Designing a minibinder against a MoaD/ThiS family protein

A phenylalanine on a strand near the end of the target's chain stands out at this site, with other nonpolar side chains beside it and polar residues around them. The target is a MoaD/ThiS family protein from Caulobacterales, and the binder is a 65-residue miniprotein. All structures and binding effects described here come from computation rather than measurement.

Target sequence: MDERRRGRELAADLRPSAGNLLRRGGAPRMISVFVPSQLTAYTGGVTRVQAQGGTVGAVLDDLDRAYPGLKFRVIDEQDRVRRHMRLFVGQEETRDVRRSIAPGEELLIFGALSGG

Starting binder: QRNYQTVNIDDGRAYFEDGTISKIVLEKAFDVTLDEGKSYVIDAPANPDPDDENPTSTISPIEEQ

A model of the two together, with the target as the first chain:
Amino acid sequence: MDERRRGRELAADLRPSAGNLLRRGGAPRMISVFVPSQLTAYTGGVTRVQAQGGTVGAVLDDLDRAYPGLKFRVIDEQDRVRRHMRLFVGQEETRDVRRSIAPGEELLIFGALSGG
Amino acid sequence: QRNYQTVNIDDGRAYFEDGTISKIVLEKAFDVTLDEGKSYVIDAPANPDPDDENPTSTISPIEEQ
Repeated sequence: MDERRRGRELAADLRPSAGNLLRRGGAPRMISVFVPSQLTAYTGGVTRVQAQGGTVGAVLDDLDRAYPGLKFRVIDEQDRVRRHMRLFVGQEETRDVRRSIAPGEELLIFGALSGG
Repeated sequence: QRNYQTVNIDDGRAYFEDGTISKIVLEKAFDVTLDEGKSYVIDAPANPDPDDENPTSTISPIEEQ
């Protein structure tokens, strides 16, 4: 039972484009990203995807390369997190795209209430 | 169009169909308390208008209320 559960988590890599394999230099910063159901149309219905990057912004840039348009739904043209979006690195909420993401941490994106 | 996701709370984690996240993160994201051993549905607008200032998502218990 445990072996199948581990395999399912790894099977969440659903990038249709092969372009992400061009860079083998440096440590790849593959980060698990949770995509809210509001935006899973961009990922083909997949809630959890993988992206490269060492910061929130870099991960969002990589997500946009794989899923065109997704970045703009999360941050605006000035790299500000949209008011209706909430982002977490691990268990810590952030609105700063320069927030570092260490290997083993994940980025979680929610389209929740803005505190109103 | 709205999307619905089922999530099950167990052992401090929120189990989605294709992954697991921390219960605490989900609680913080929705500003709620989620009970161990209970199931919830997350109701969210599907692909909301980019100009929508307040696209609403909610989390509600499945079983009885």

That phenylalanine is the target's F110. Each step mutates the binder, beginning from the best design so far, and is compared with that design.

Q: Judge the Q5I variant: does predicted binding to the target drop?

A: Yes, it drops. Q5, on the binder's first strand, rests against the target's S37 and hydrogen bonds to its T47. Isoleucine still touches S37 but has no polar group to offer T47, which probably accounts for part of the loss. The binder's A29 and P55 also lose contacts farther away. Q5 stays.

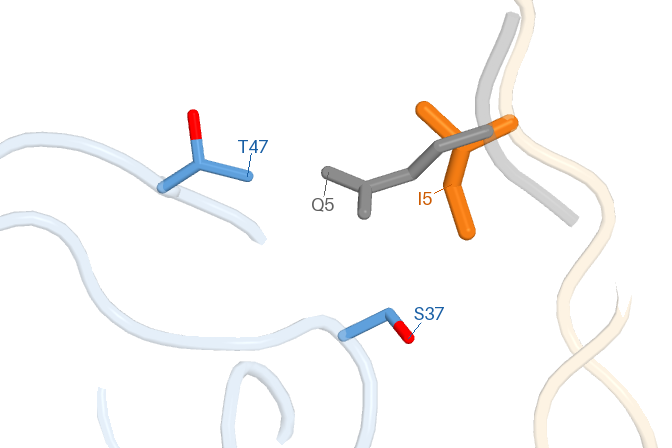
Q5I beside the target's S37 and T47, with the old side chain in gray, the new one in orange and target residues in blue. These views use one predicted model apiece and draw its polar contacts as dashes; the discussion ignores those that don't recur across predictions.

Q: Does the pair F16T and N47D cost us anything in modelled binding?

A: Yes, some is lost. F16, on the binder's second strand, lies against the target's F34, and the smaller threonine finds no lasting contact. In a binder loop, D47 keeps the backbone bond to the target's Q38, turns a hydrogen bond with R73 into a salt bridge and adds contacts with Y42. Losing the aromatic packing is the likelier cause, though this step cannot separate the mutations. Neither is kept.

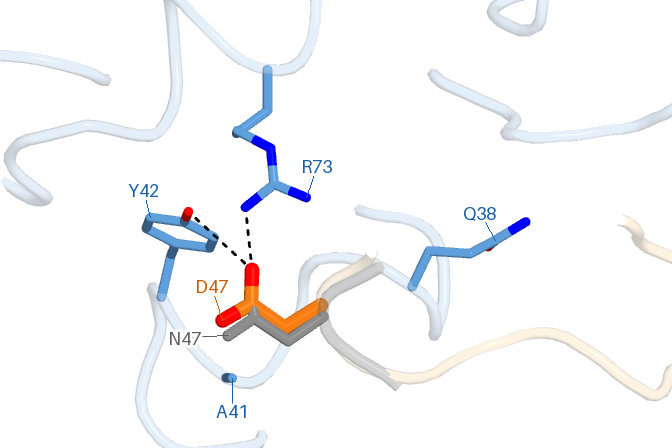
N47D among the target's Q38, A41, Y42 and R73.

Q: What happens to binding with N47D alone?

A: It likely stays put. Aspartate again pairs with the target's R73, and both touches and hydrogen bonds to Y42. Those gains may be offset by the cost of taking a charged group out of water. The result points to F16T as the harmful half of the previous pair. N47 stays.

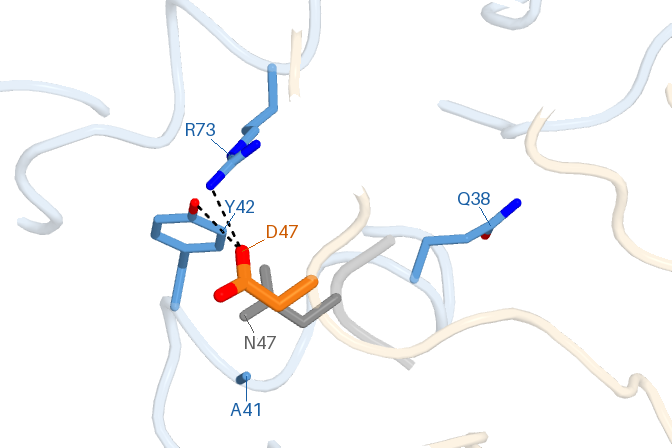
N47D with the target's Q38, A41, Y42 and R73.

Q: Is predicted binding enhanced by L26F with F30N?

A: No, it is greatly diminished. Both positions are in the binder's helix, where L26 presses on the target's F110 and F30 only grazes it. The variant cannot be placed reliably on the target, so its contacts are unknown. A bulkier residue at 26 or a polar one at 30 could upset the packing that positions the helix. Both are discarded.

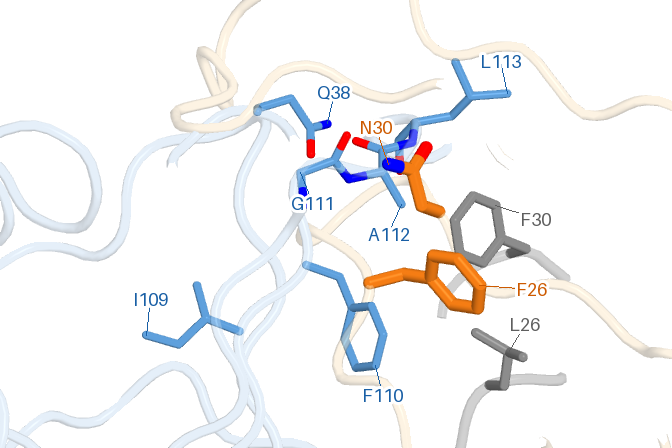
L26F and F30N, overlaid on the earlier design's pose, near the target's F110, G111, A112 and L113.

Q: Is the variant with Q5H and K28H predicted to bind more strongly?

A: No, it appears to bind more weakly. H5, like isoleucine, touches the target's S37 but misses T47. In the binder's helix, H28 keeps the backbone bond to the target's R86 and the packing on F88, but loses the bond that the longer lysine makes to the backbone of Q91. The binder's S22 and A29 each lose a hydrogen bond too. Either mutation could be responsible, and neither is kept.

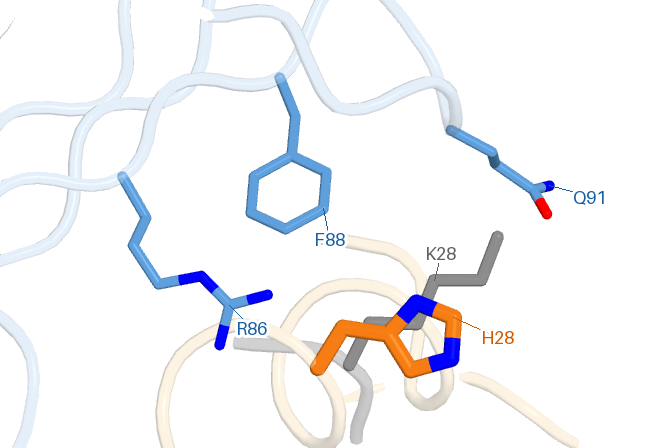
K28H beside the target's R86, F88 and Q91.

Q: Compared with the best design so far, does I24V with L26V improve predicted binding?

A: No, it declines sharply. In the binder's helix, I24 only brushes the target's Q91, while L26 lies against F110. No dependable bound structure emerges for the variant. Valine is smaller than either residue and suits helices poorly, so two together may loosen this segment. Position 26 has now changed in two large losses, but never alone. Both original residues stay.

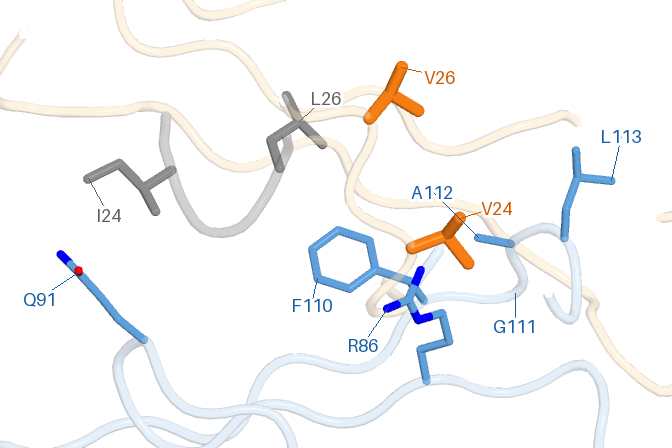
I24V and L26V, overlaid on the earlier design's pose, near the target's R86, Q91 and F110.

Q: Judge the I21V variant: does predicted binding drop?

A: No, it holds steady. I21, on the binder's third strand, fits against the target's F34, L108 and F110. Valine, one carbon smaller, keeps the first two and loses F110. A branched nonpolar side chain seems to be enough here, perhaps because the binder's helix also covers F110. With nothing gained, I21 stays.

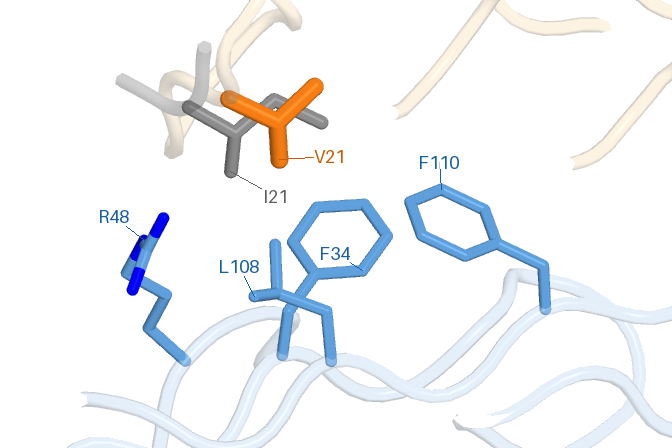
I21V among the target's F34, R48, L108 and F110.

Q: Do D18T and A29V together cost us anything in modelled binding?

A: Yes, a great deal. D18, in a binder loop, touches the target's T47 and hydrogen bonds to both its side chain and its backbone. Threonine keeps only the side-chain bond. In the helix, V29 retains alanine's contacts with the target's R86, F88 and F110. The binder's I24 and V25 gain packing, while N3, Q5 and A44 lose contacts with the target's S37 and Q38. A weaker hold on T47 or crowding by valine could explain the shift. Neither mutation is kept.

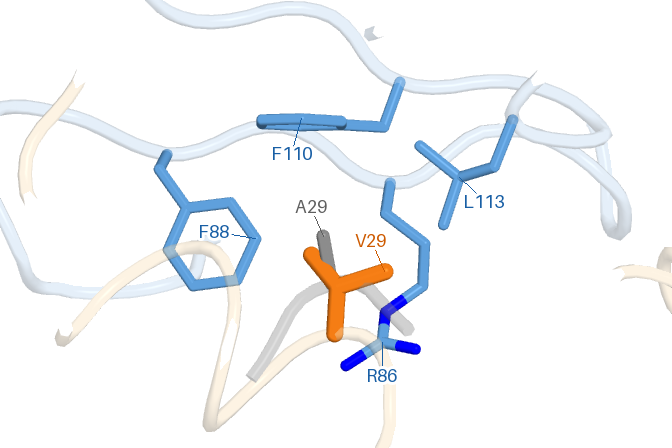
A29V against the target's R86, F88, F110 and L113.

Q: What happens to binding in the variant with Q5N and A46G?

A: It likely goes down. The binder's shorter N5 hydrogen bonds to the target's S37, giving up the packing there and the bond to T47. Loop position 46 hardly meets the target's Q38 as either residue, though glycine may make the loop more flexible. All three replacements of Q5 miss T47, which suggests that glutamine's reach and polar tip both help. The pair is dropped.

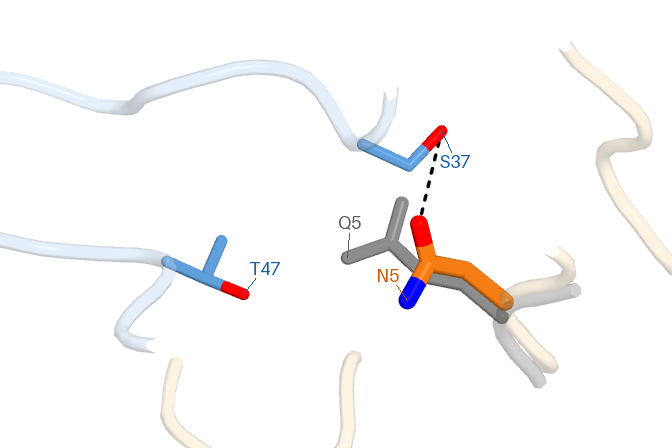
Q5N beside the target's S37 and T47.

Q: Is predicted binding enhanced by D18N?

A: No, it is severely diminished, and the variant has no trustworthy placement on the target. Asparagine is about the size of aspartate, but removes the charge and replaces a hydrogen-bond acceptor with a donor. The carboxylate may be needed to engage the target's T47 or to shape the binder's own turn, and either reading also fits the loss seen with D18T. D18 stays.

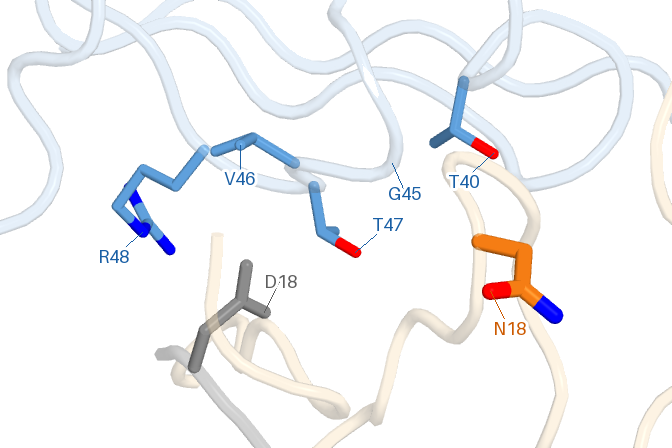
D18N, overlaid on the earlier design's pose, near the target's T40, V46, T47 and R48.

Q: Is the variant with G19Q and E53A predicted to bind more strongly?

A: Yes, it appears to. G19, on the binder's third strand, has no side chain and scarcely reaches the target's R48. Glutamine packs against the target's F34 and R48 and hydrogen bonds to T47 and R48, suiting a spot that is part nonpolar and part polar. Loop position 53 only skims the target's H84 before and after. The new contacts suggest G19Q matters more, but neither mutation is tested alone. Both carry forward in the new best design so far.

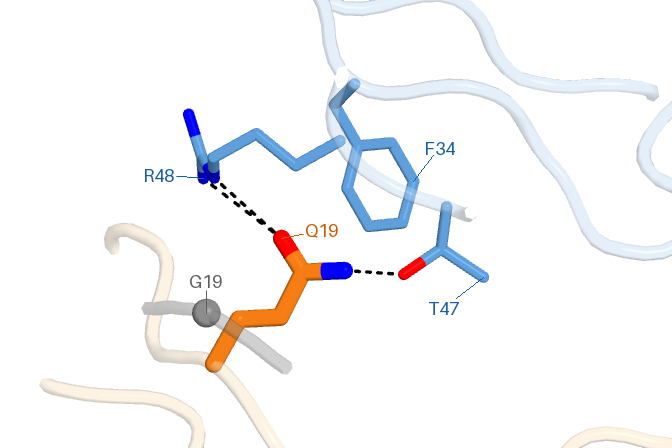
G19Q with the target's F34, T47 and R48.

Q: Against this updated design, does I24K with A53P improve predicted binding?

A: No, it declines. The binder's I24 now packs against the target's Q91, and lysine keeps little of that contact. Proline at 53 stays at the fringe of the target's H84 but restricts the loop's backbone. The binder also loses the bond from S22 to Q91 and a salt bridge from D31 to the target's R86, hinting that the helix sits less well. Neither mutation is kept.

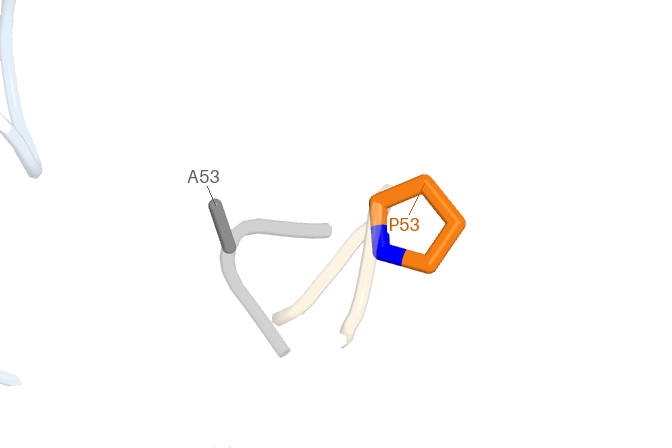
A53P, with the earlier binder overlaid on the new pose and no target residue near enough to draw.

Q: Judge the T56A variant: does predicted binding drop?

A: No, it holds about level. T56, in a binder loop, lies against the target's L113, and alanine touches both A112 and L113. These nonpolar neighbors apparently have little need of threonine's hydroxyl. T56 stays, since the change brings no clear benefit.

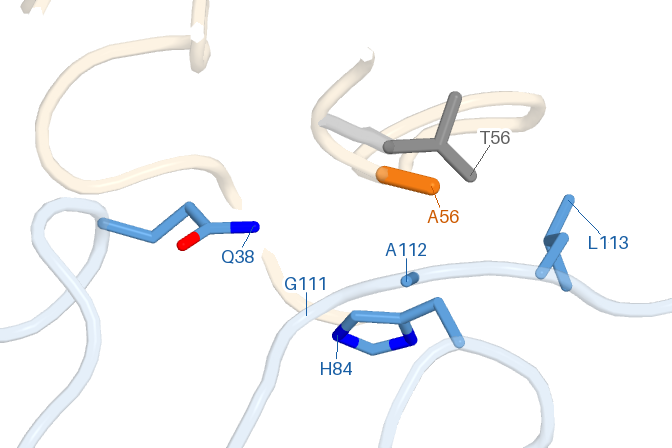
T56A near the target's H84, G111, A112 and L113.

Q: Does S57A cost us anything in modelled binding?

A: No, it gains. In the same binder loop, the S57 hydroxyl hydrogen bonds to the target's Q38 and to the backbone of G111. Alanine gives up both bonds but keeps the backbone-to-backbone bond with G111, and the neighboring T56 gains packing on the target's H84. The hydroxyl's bonds may not repay the cost of burying it, or the loop may settle better without it. S57A joins the best design so far.

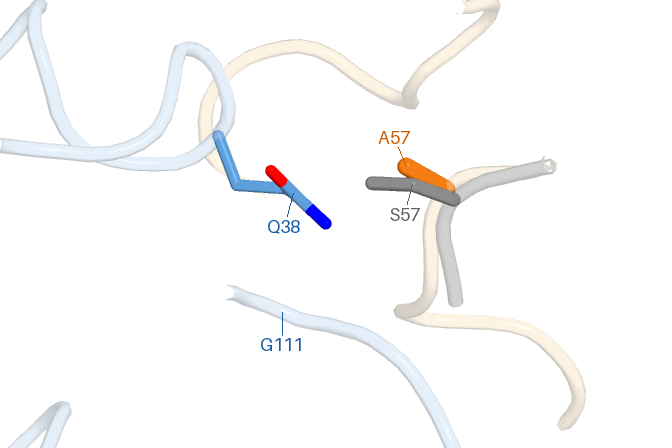
S57A beside the target's Q38 and G111.

Q: What happens to binding in the T20S variant?

A: It likely goes down a long way. T20, on the binder's third strand, by now makes only glancing contact with the target's R48, and serine makes none that lasts. So small a local change does not explain the result. Threonine favors strands and may support the binder's fold, which would fit the scattered shifts: Q19 and V25 gain contacts, F30 moves from the target's A112 to L113, and T56 leaves H84 and A112. T20 stays.

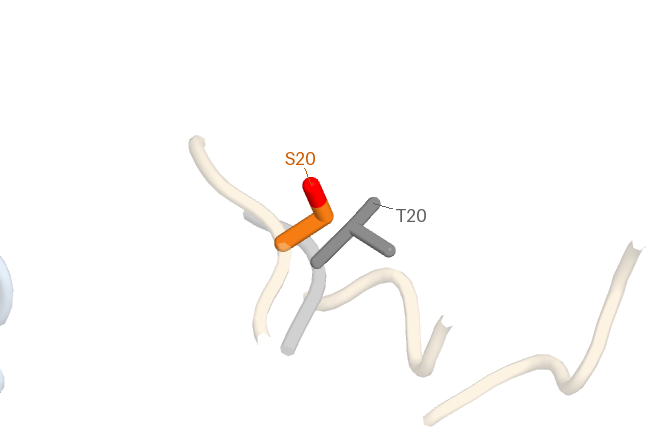
T20S, with no target residue near enough to draw.

Q: Is predicted binding enhanced by S22D with V25A?

A: No, it is diminished, and the binder sits differently on the target. Before, S22 on the third strand hydrogen bonds to the target's Q91, and V25 in the helix packs against F88, Q91 and F110. Afterwards D22 meets the target's F34 and T47, while A25 touches F34 and F110. The added charge, the lost nonpolar bulk or both may dislodge the original arrangement. The pair is dropped.

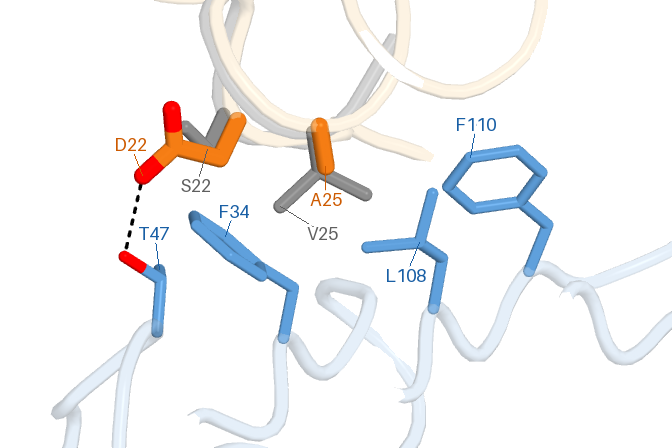
S22D and V25A near the target's F34, T47, L108 and F110, with the earlier binder overlaid on the new pose.

Q: Is the A44L variant predicted to bind more strongly?

A: No, it appears to bind far more weakly. A44, on the binder's fourth strand, sits against the target's Q38. Leucine touches Q38 too, but the binder's P45 loses that contact and N3 loses both its packing and its hydrogen bond with the target's S37. Q19 gains a bond to the target's T47 backbone. The larger side chain probably wedges a close fit apart, so A44 stays.

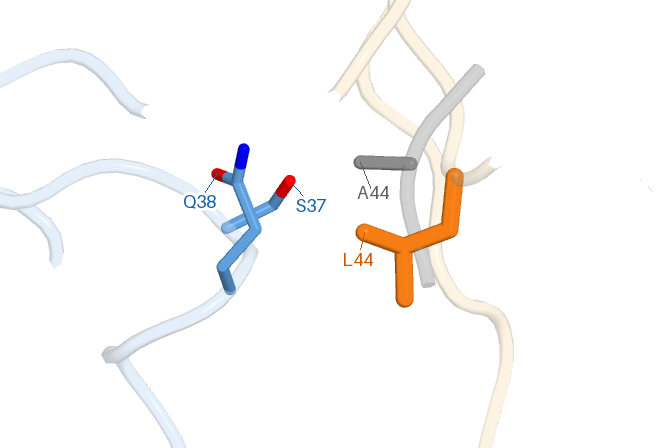
A44L beside the target's S37 and Q38.

Q: Compared with the best design so far, does F30Y with P48H improve predicted binding?

A: No, it declines steeply. The binder's F30 packs against the target's A112, whereas tyrosine only skirts F110 and G111. In the loop, P48 rests on the target's Q38 and bonds to R73 through its backbone, and histidine trades both for a faint contact with Y42. The binder's N3, P55 and T56 also lose contacts, though Q5 gains a bond to the target's S37. The added hydroxyl and the loss of proline's rigidity are both plausible causes. Neither mutation is kept.

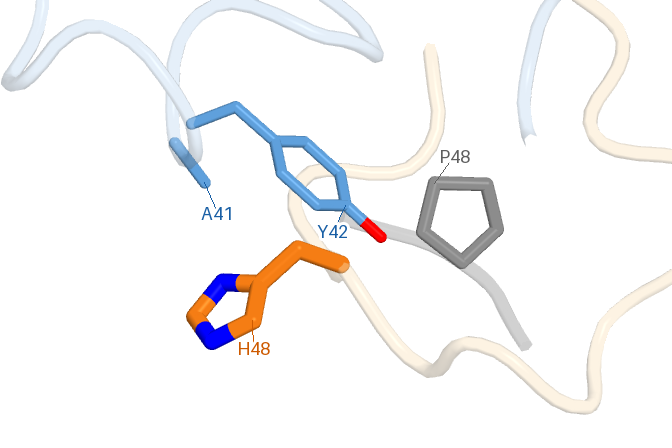
P48H near the target's A41 and Y42, with the earlier binder overlaid on the new pose.

The best design overall carries G19Q, E53A and S57A. It is predicted to bind far better than the starting binder, and its interface is modelled with confidence.

Final binder: QRNYQTVNIDDGRAYFEDQTISKIVLEKAFDVTLDEGKSYVIDAPANPDPDDANPTATISPIEEQ

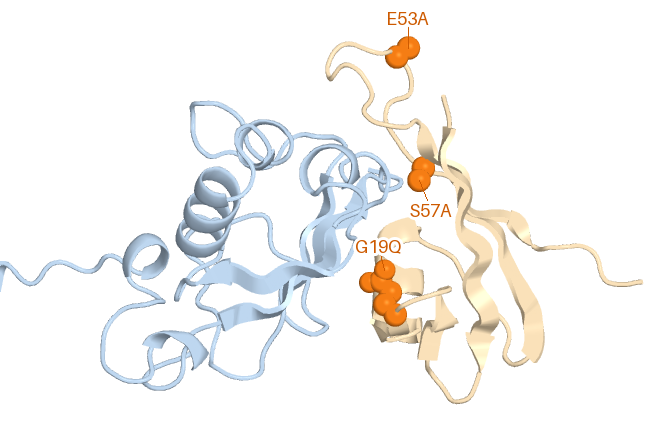
The final complex, with the target in pale blue, the binder in pale orange and the side chains that differ from the start as orange spheres.

What this target wants, as the predictions have it, is nonpolar cover for its F34, F88, L108 and F110. The binder supplies this with an aromatic residue at 16, isoleucine or valine at 21, and V25 and A29 in the helix, while F30 meets the target's A112. Around that patch, the predictions favor polar side chains with the right reach: N3 and Q5 at the target's S37, Q19 at T47, S22 and K28 at Q91, D31 at R86, and asparagine or aspartate at 47 facing R73. Near the target's Q38 and G111 they favor compact residues, namely A44, P45, P48 and A57, with threonine or alanine at 56.

The predictions argue against bulk at binder position 44, isoleucine at 5 and a hydroxyl at 57. They also favor leaving D18 and T20 alone: neither is a main contact in the final model, yet a conservative change to either brings a large predicted loss. Changes at 24, 26 and 30 deserve caution as well, though the evidence there comes only from paired mutations.